# Tuning a nanobody against a bacterial SUI1 domain

The starting design is a 123-residue nanobody that lies against a bacterial SUI1 domain-containing protein, using all three CDRs and part of its framework. Every structure here is a prediction, and every effect on binding is computed from those models rather than measured.

Target sequence: MAPGEDSKTVWSSESGDLRKQSQAPVNTRPLPPRQQTAYLHRDKSGRGGKVVTLVRNLVLTDEDLKSLAKTLKQACGSGGTVREDAIEIQGEQRERVAEVLRKLGYKVKIAGG

Starting nanobody: QVQLQESGGGLVQAGGSLRLSCTASGRTSGIIAMGWFRQAPGKEREFVATVLWYNGSTDYADSVKGRFTISRDNAKNTVYLQMNSLKPEDTAVYYCAAEDLFGGPRRGGPDYWGQGTQVTVSS

Folding the sequences together gives this model.
Amino acid sequence: MAPGEDSKTVWSSESGDLRKQSQAPVNTRPLPPRQQTAYLHRDKSGRGGKVVTLVRNLVLTDEDLKSLAKTLKQACGSGGTVREDAIEIQGEQRERVAEVLRKLGYKVKIAGG
Amino acid sequence: QVQLQESGGGLVQAGGSLRLSCTASGRTSGIIAMGWFRQAPGKEREFVATVLWYNGSTDYADSVKGRFTISRDNAKNTVYLQMNSLKPEDTAVYYCAAEDLFGGPRRGGPDYWGQGTQVTVSS
Repeated sequence: MAPGEDSKTVWSSESGDLRKQSQAPVNTRPLPPRQQTAYLHRDKSGRGGKVVTLVRNLVLTDEDLKSLAKTLKQACGSGGTVREDAIEIQGEQRERVAEVLRKLGYKVKIAGG
Repeated sequence: QVQLQESGGGLVQAGGSLRLSCTASGRTSGIIAMGWFRQAPGKEREFVATVLWYNGSTDYADSVKGRFTISRDNAKNTVYLQMNSLKPEDTAVYYCAAEDLFGGPRRGGPDYWGQGTQVTVSS
């Protein structure tokens, strides 16, 4: 059984402060999870529109984005797609997506708060 | 349930090397990350290294970068921690840990832990 829960036992290093601006290079290489922050927001498209959860601001290759999207769709039990540099998950799934991304070591900001 | 079993700990002189192994068994199909934490006497448990299942990405605590390397064996649900250039301050119990896709929302820690293996680095 794991020892008690503690913020210092999370997968990422302690250097991940959400107030920090990203210092990572743009567009050259994928970044490790602790060096990037996923931005999650709700989007309601079109008349009578469907709600989607968008995951933005990740610095990953196209292949990695598609693989991560598969993991997130599985976690949410819903459909989704990758468009250019964002992952879309059907429905209001921001909390579940945040939970999974944090388990993978990513920092997460839920936008629109 | 997932069970994690570490091996490879022991006593080594400063400057030496050890390789830790951790094998996951049980319901392993939901594993999305595995890694290592350590706890030195009188200190809190701290992150050491992790590897993600979906893309193989690795991450390390600053204190071990360049000296430790985490890797995985896709066929065996096993991760390794190669520890080189060991220092007395690396002395700790090293714990394997895993995150599971369906392990539920938990704050502050991985879903599964091993029992730990002692690493002692003498000067």

Numbering is sequential along each chain, with no antibody scheme. Target W11, on a loop, is surrounded by binder F37, F47, T50, A97, E99 and P110. Binder Y54 rests on a helical patch formed by target D64, S67, L68 and L104, while binder L101 meets target Q74, A75 and V100. Binder E44, D59 and D111 form salt bridges with target K8, R34 and K103, respectively.

Each trial edits the baseline, the best nanobody so far.

## Trial 1: Y54F

Y54F is predicted to be beneficial and becomes the baseline. Removing the hydroxyl costs a hydrogen bond to target Y106, but the ring keeps its packing and adds target L60. This leucine-rich patch probably suits a fully nonpolar ring better.

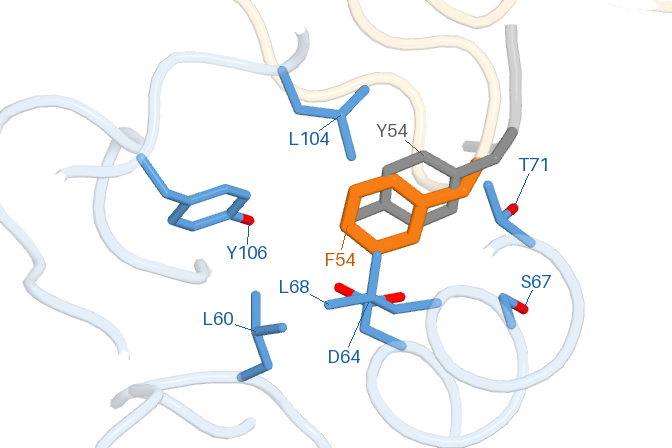
Y54F among target L60, L68, L104 and Y106, with the old side chain gray, the new one orange and target residues blue. Here and below, any dashes link polar atoms that lie close in one sampled model; the text goes by what most predictions agree on, which may be fewer bonds.

## Trial 2: N55T and L101I

With N55T and L101I, predicted affinity falls sharply, and the baseline stays. Binder N55 normally hydrogen-bonds to target D64, and binder L101 lies against target Q74, A75 and V100. The variant cannot be placed reliably, so what happens to those contacts is unknown.

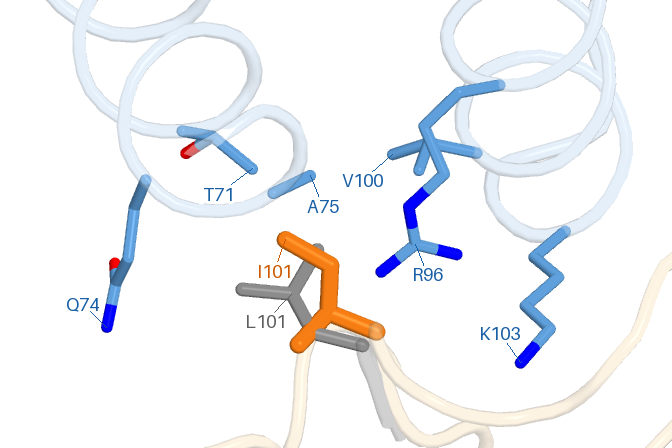
L101I overlaid on the earlier pose, near target Q74, A75, R96 and V100.

## Trial 3: S57Y and L101I

S57Y with L101I is predicted to be beneficial, and both carry forward. Serine only grazes target P33, whereas tyrosine packs against P32 and P33, a familiar pairing of aromatic ring and proline. Isoleucine gives up target V100 but keeps Q74, A75 and the backbone hydrogen bond to R96. Elsewhere, binder E99 regains a hydrogen bond to target W11, and binder N55 loses its bond to target D64.

The tyrosine is a plausible source of the gain, though it is not isolated. Since L101I is tolerated here, suspicion for the previous result shifts toward N55T.

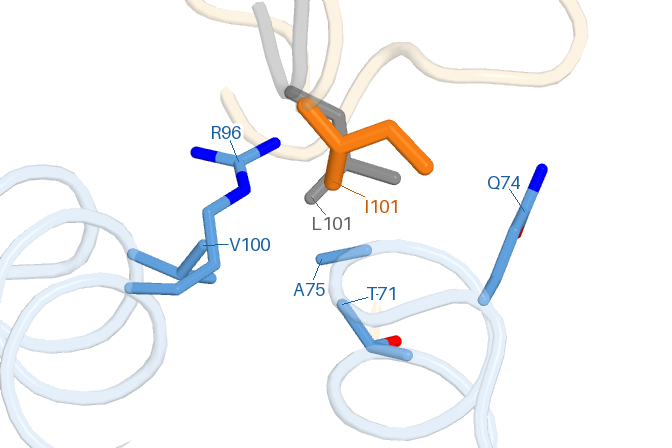
L101I beside target Q74, A75, R96 and V100.

## Trial 4: S29D

S29D is predicted to be neutral and is not kept. A glancing contact with target Q74 becomes a backbone hydrogen bond, which apparently adds little.

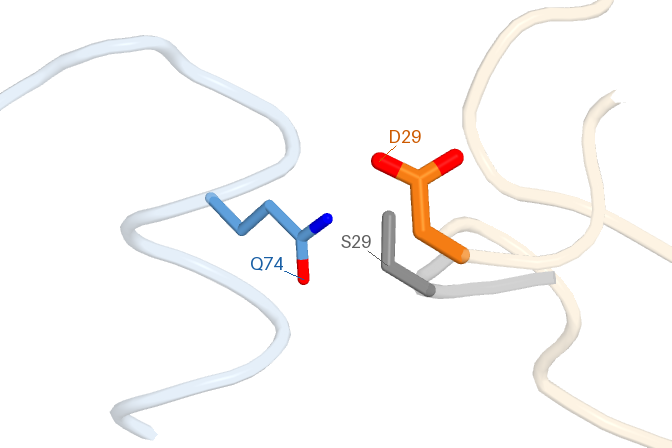
S29D next to target Q74.

## Trial 5: A98L and E99W

A98L and E99W together lower predicted affinity, so neither is retained. Leucine loses alanine's faint contact with target W11. The new tryptophan still meets target K103 but lacks glutamate's hydrogen bond and packing with W11. The pose shifts, and binder F37 and F47 also leave target W11, suggesting that the added bulk disrupts its enclosure.

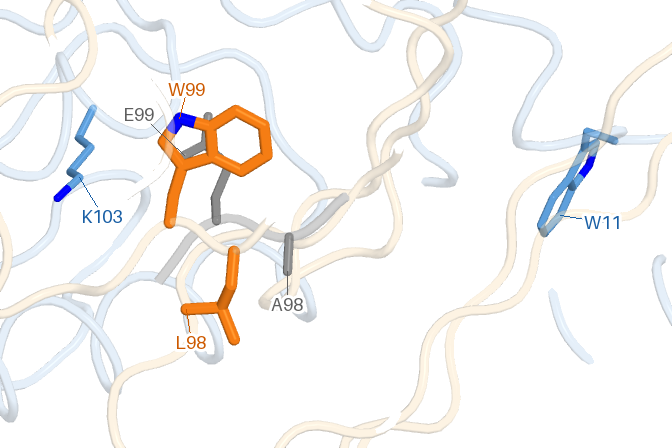
A98L and E99W with target W11 and K103.

## Trial 6: D100P

D100P is predicted to be strongly deleterious and is dropped. The backbone hydrogen bond to target K103 survives, and new contacts appear elsewhere. However, binder I101 loses its backbone bond to target R96, and binder D111 its salt bridge to target K103. Proline's restricted backbone may distort the surrounding CDR3.

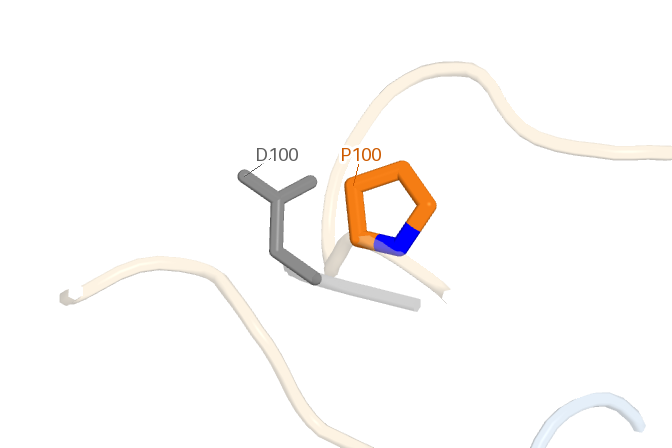
The binder's D100P edit, with no target residue near enough to draw.

## Trial 7: F54I and P110T

Combining F54I with P110T brings a large fall in predicted affinity, and the baseline stands. There is no trustworthy pose to inspect. The edits remove the aromatic ring from the target's leucine patch and the proline from beside target W11, and either loss could be responsible.

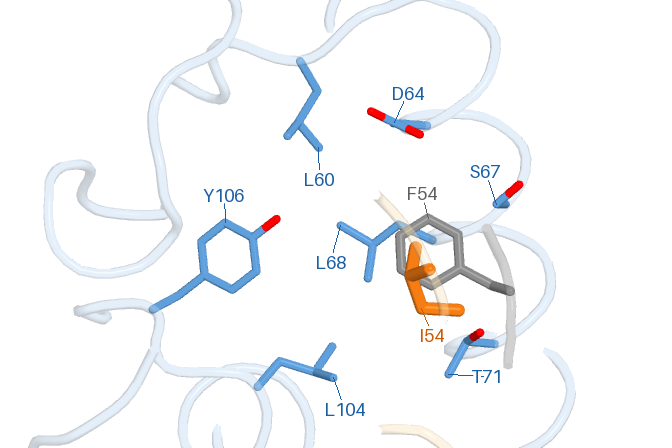
F54I among target L60, L68, L104 and Y106.

## Trial 8: R107P and D111N

With R107P and D111N, predicted affinity rises, and the pair joins the baseline. The arginine has no stable target partner, and proline only brushes target G4 and T9. Asparagine gives up the salt bridge to target K103, but that lysine now pairs with binder E99 and gains a backbone hydrogen bond with binder F102. Binder A33 comes against target W11, while binder E99 loses its hydrogen bond there.

CDR3 may be settling into a better arrangement, though the two edits' contributions cannot be separated.

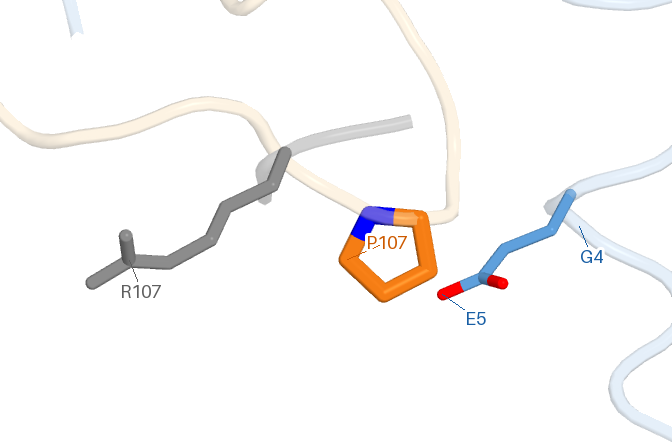
R107P near target G4 and E5, with the old binder overlaid on the new pose.

## Trial 9: P110I

P110I sharply reduces predicted affinity and is set aside. Proline packs against target W11, whereas isoleucine finds no lasting contact. Binder E99 and F102 lose their polar links to target K103, and binder P105 leaves target E99. The proline therefore seems to support the loop's shape as well as supplying a contact.

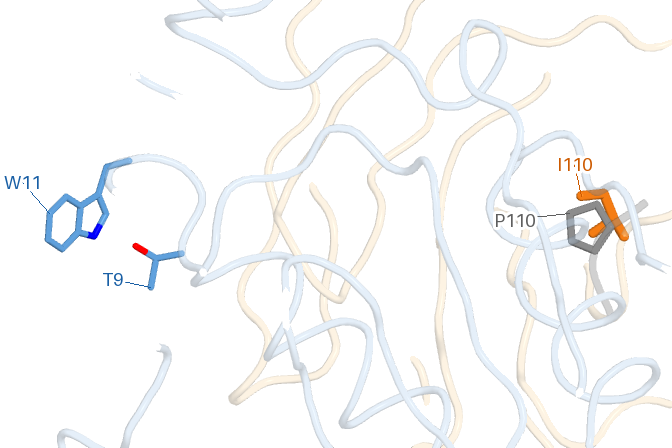
P110I with target T9 and W11.

## Trial 10: S29T

S29T leaves predicted affinity about the same, so serine stays. In this baseline, serine already makes a backbone hydrogen bond with target Q74, and threonine preserves it. The extra methyl group appears to matter little.

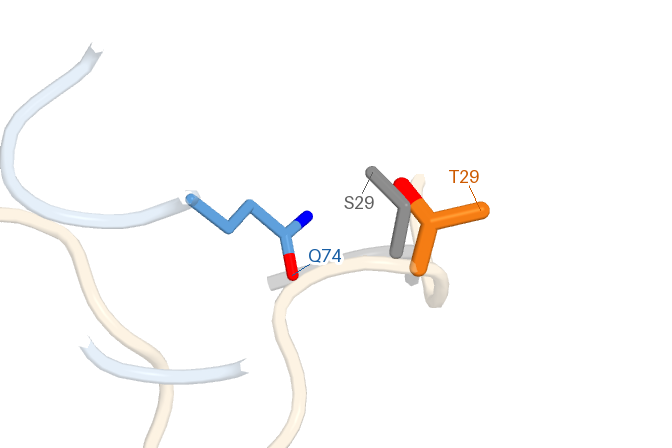
S29T next to target Q74.

## Trial 11: F54A and G104Y

F54A with G104Y is predicted to be highly deleterious and is discarded. No dependable complex emerges. Alanine would leave the target's leucine patch largely uncovered, while tyrosine might crowd the spot where glycine skims target E99 and K103.

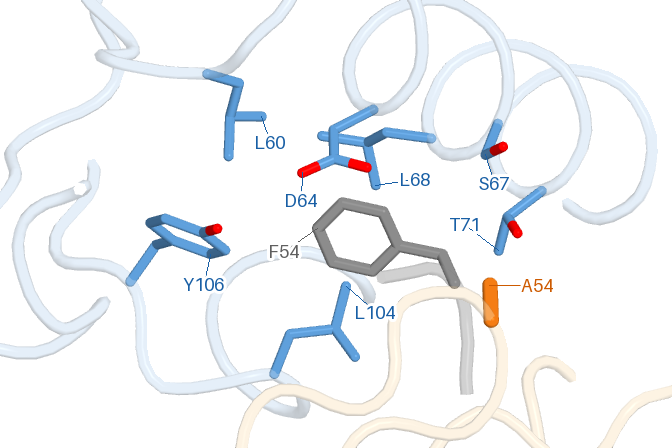
F54A overlaid on the earlier pose, among target L60, L68, L104 and Y106.

## Trial 12: Y57S and P110E

After Y57S and P110E, predicted affinity drops steeply, and neither is kept. The variant's placement is uncertain. Serine presumably forfeits the ring's packing on target P32 and P33, and glutamate puts a flexible, charged chain where proline meets target W11.

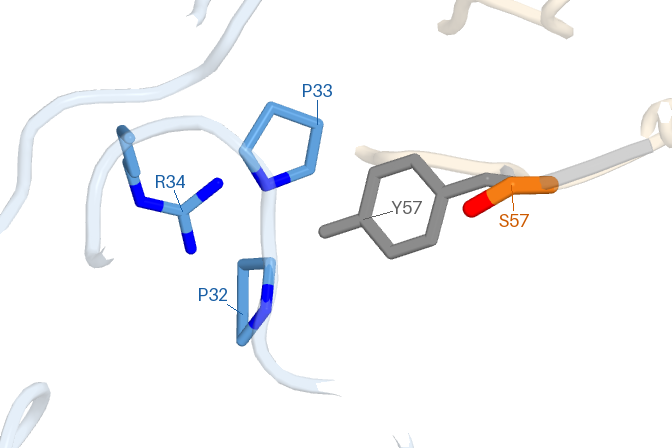
Y57S overlaid on the earlier pose, beside target P32, P33 and R34.

## Trial 13: D59F and G108Q

The pair D59F and G108Q is predicted to be strongly deleterious, leaving the baseline unchanged. Phenylalanine reaches target E14 and P33 but sacrifices aspartate's salt bridge to target R34 and its hydrogen bond to the target S13 backbone. Glutamine loses glycine's light touch on target T9.

Target K103 also loses contacts with binder F102 and P105, and acquires a like-charged neighbor in binder R106. The new packing seems a poor exchange for all this.

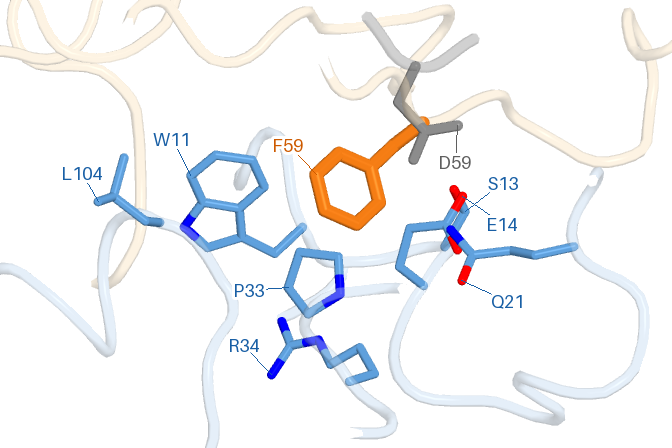
D59F among target S13, E14, P33 and R34.

## Trial 14: L52G and P107S

L52G and P107S give a much lower predicted affinity and are not adopted. With no reliable pose, the explanation is tentative. Glycine removes the side chain that contacts target L104, and serine may loosen CDR3.

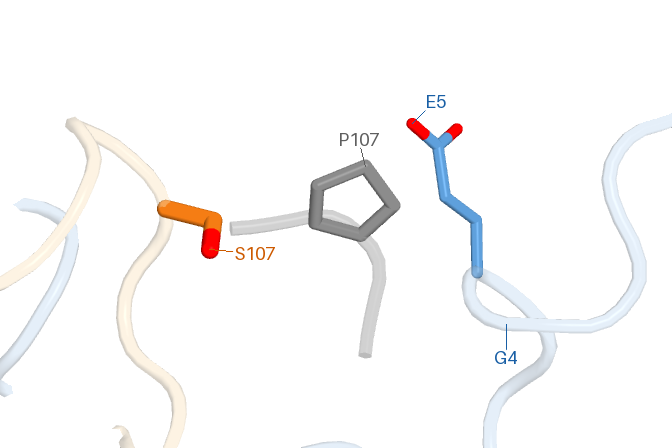
P107S overlaid on the earlier pose, near target G4 and E5.

## Trial 15: T50P and F54I

With T50P and F54I, predicted affinity falls far below the baseline, which is retained. The binding mode is unresolved. Proline could disturb the strand where threonine meets target W11, and isoleucine, although hydrophobic, lacks phenylalanine's reach and flat face.

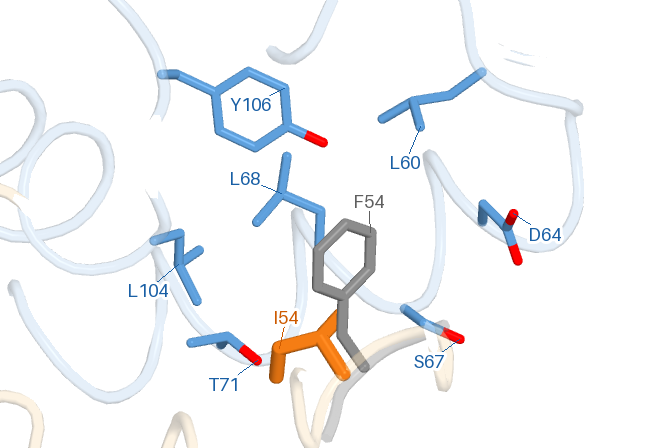
F54I overlaid on the earlier pose, among target L60, L68, L104 and Y106.

## Trial 16: N55K and I101Y

N55K plus I101Y is predicted to be severely deleterious, and both are dropped. The model offers no convincing placement to explain it. Lysine might have paired with target D64, which asparagine contacts, but no net benefit shows. Tyrosine may be too large for isoleucine's place against target Q74 and A75.

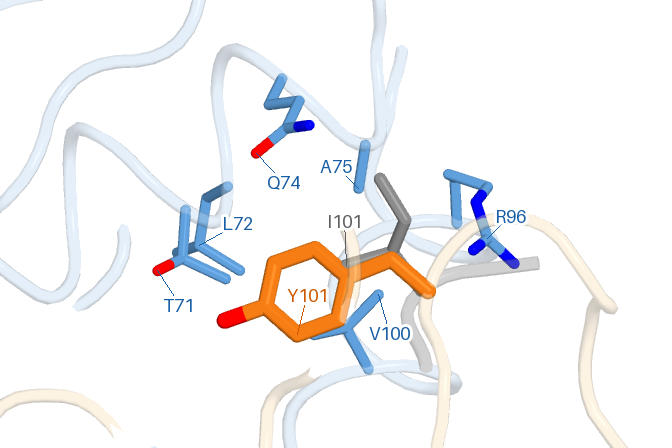
I101Y overlaid on the earlier pose, near target Q74, A75, R96 and V100.

## Trial 17: A97R and G108S

A97R with G108S is predicted to be deleterious and is not carried forward. Arginine, like alanine, contacts target W11, while serine loses the marginal contact with target T9. Binder P110 comes away from target W11, and binder G103 and P105 lose contacts with target K103. Crowding by arginine or the loss of glycine's flexibility could each account for this.

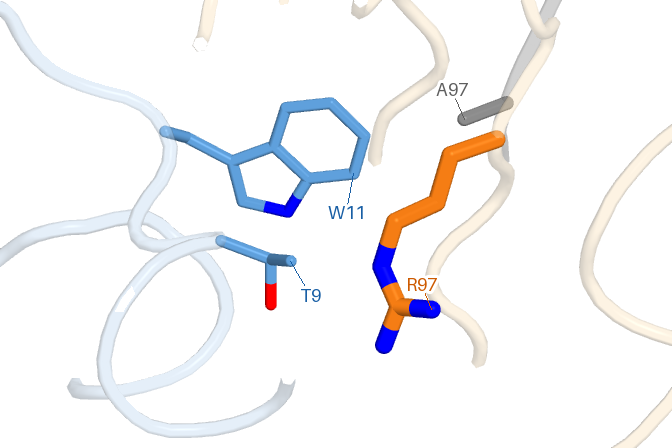
A97R beside target T9 and W11.

## The resulting design

The best design is the one from trial 8, carrying Y54F, S57Y, L101I, R107P and D111N. Its interface is confidently modelled, and it is predicted to be far better than the start.

Final nanobody: QVQLQESGGGLVQAGGSLRLSCTASGRTSGIIAMGWFRQAPGKEREFVATVLWFNGYTDYADSVKGRFTISRDNAKNTVYLQMNSLKPEDTAVYYCAAEDIFGGPRPGGPNYWGQGTQVTVSS

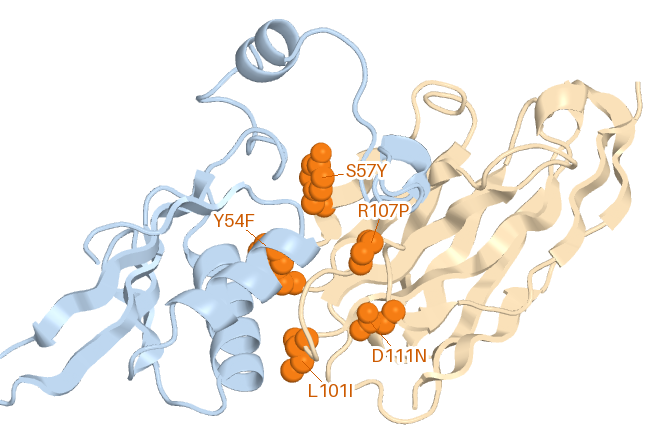
The whole final complex, with the target pale blue, the binder pale orange and side chains that differ from the start as orange spheres.

## What this target wants

The predictions favor a nonpolar aromatic ring at binder position 54, against target L60, L68 and L104. They also favor a close fit around target W11, supplied by binder A33, F37, F47, T50, A97, E99 and P110. Single edits support binder F54 and P110 most directly.

The preferred CDR3 holds target K103 through a salt bridge from binder E99 and backbone hydrogen bonds from binder D100, F102 and G103. On the weaker evidence of paired edits, the models favor an aromatic at binder 57 against target P32 and P33, an acid at binder 59 for target R34, and a medium-sized aliphatic at binder 101 against target Q74 and A75. Binder position 29 accepts serine, threonine or aspartate about equally.

The predictions argue against replacing binder P110 or placing proline at binder 100. More tentatively, they discourage removing the ring at binder 54 or adding bulk at binder 97 to 99, where the nanobody closes around target W11.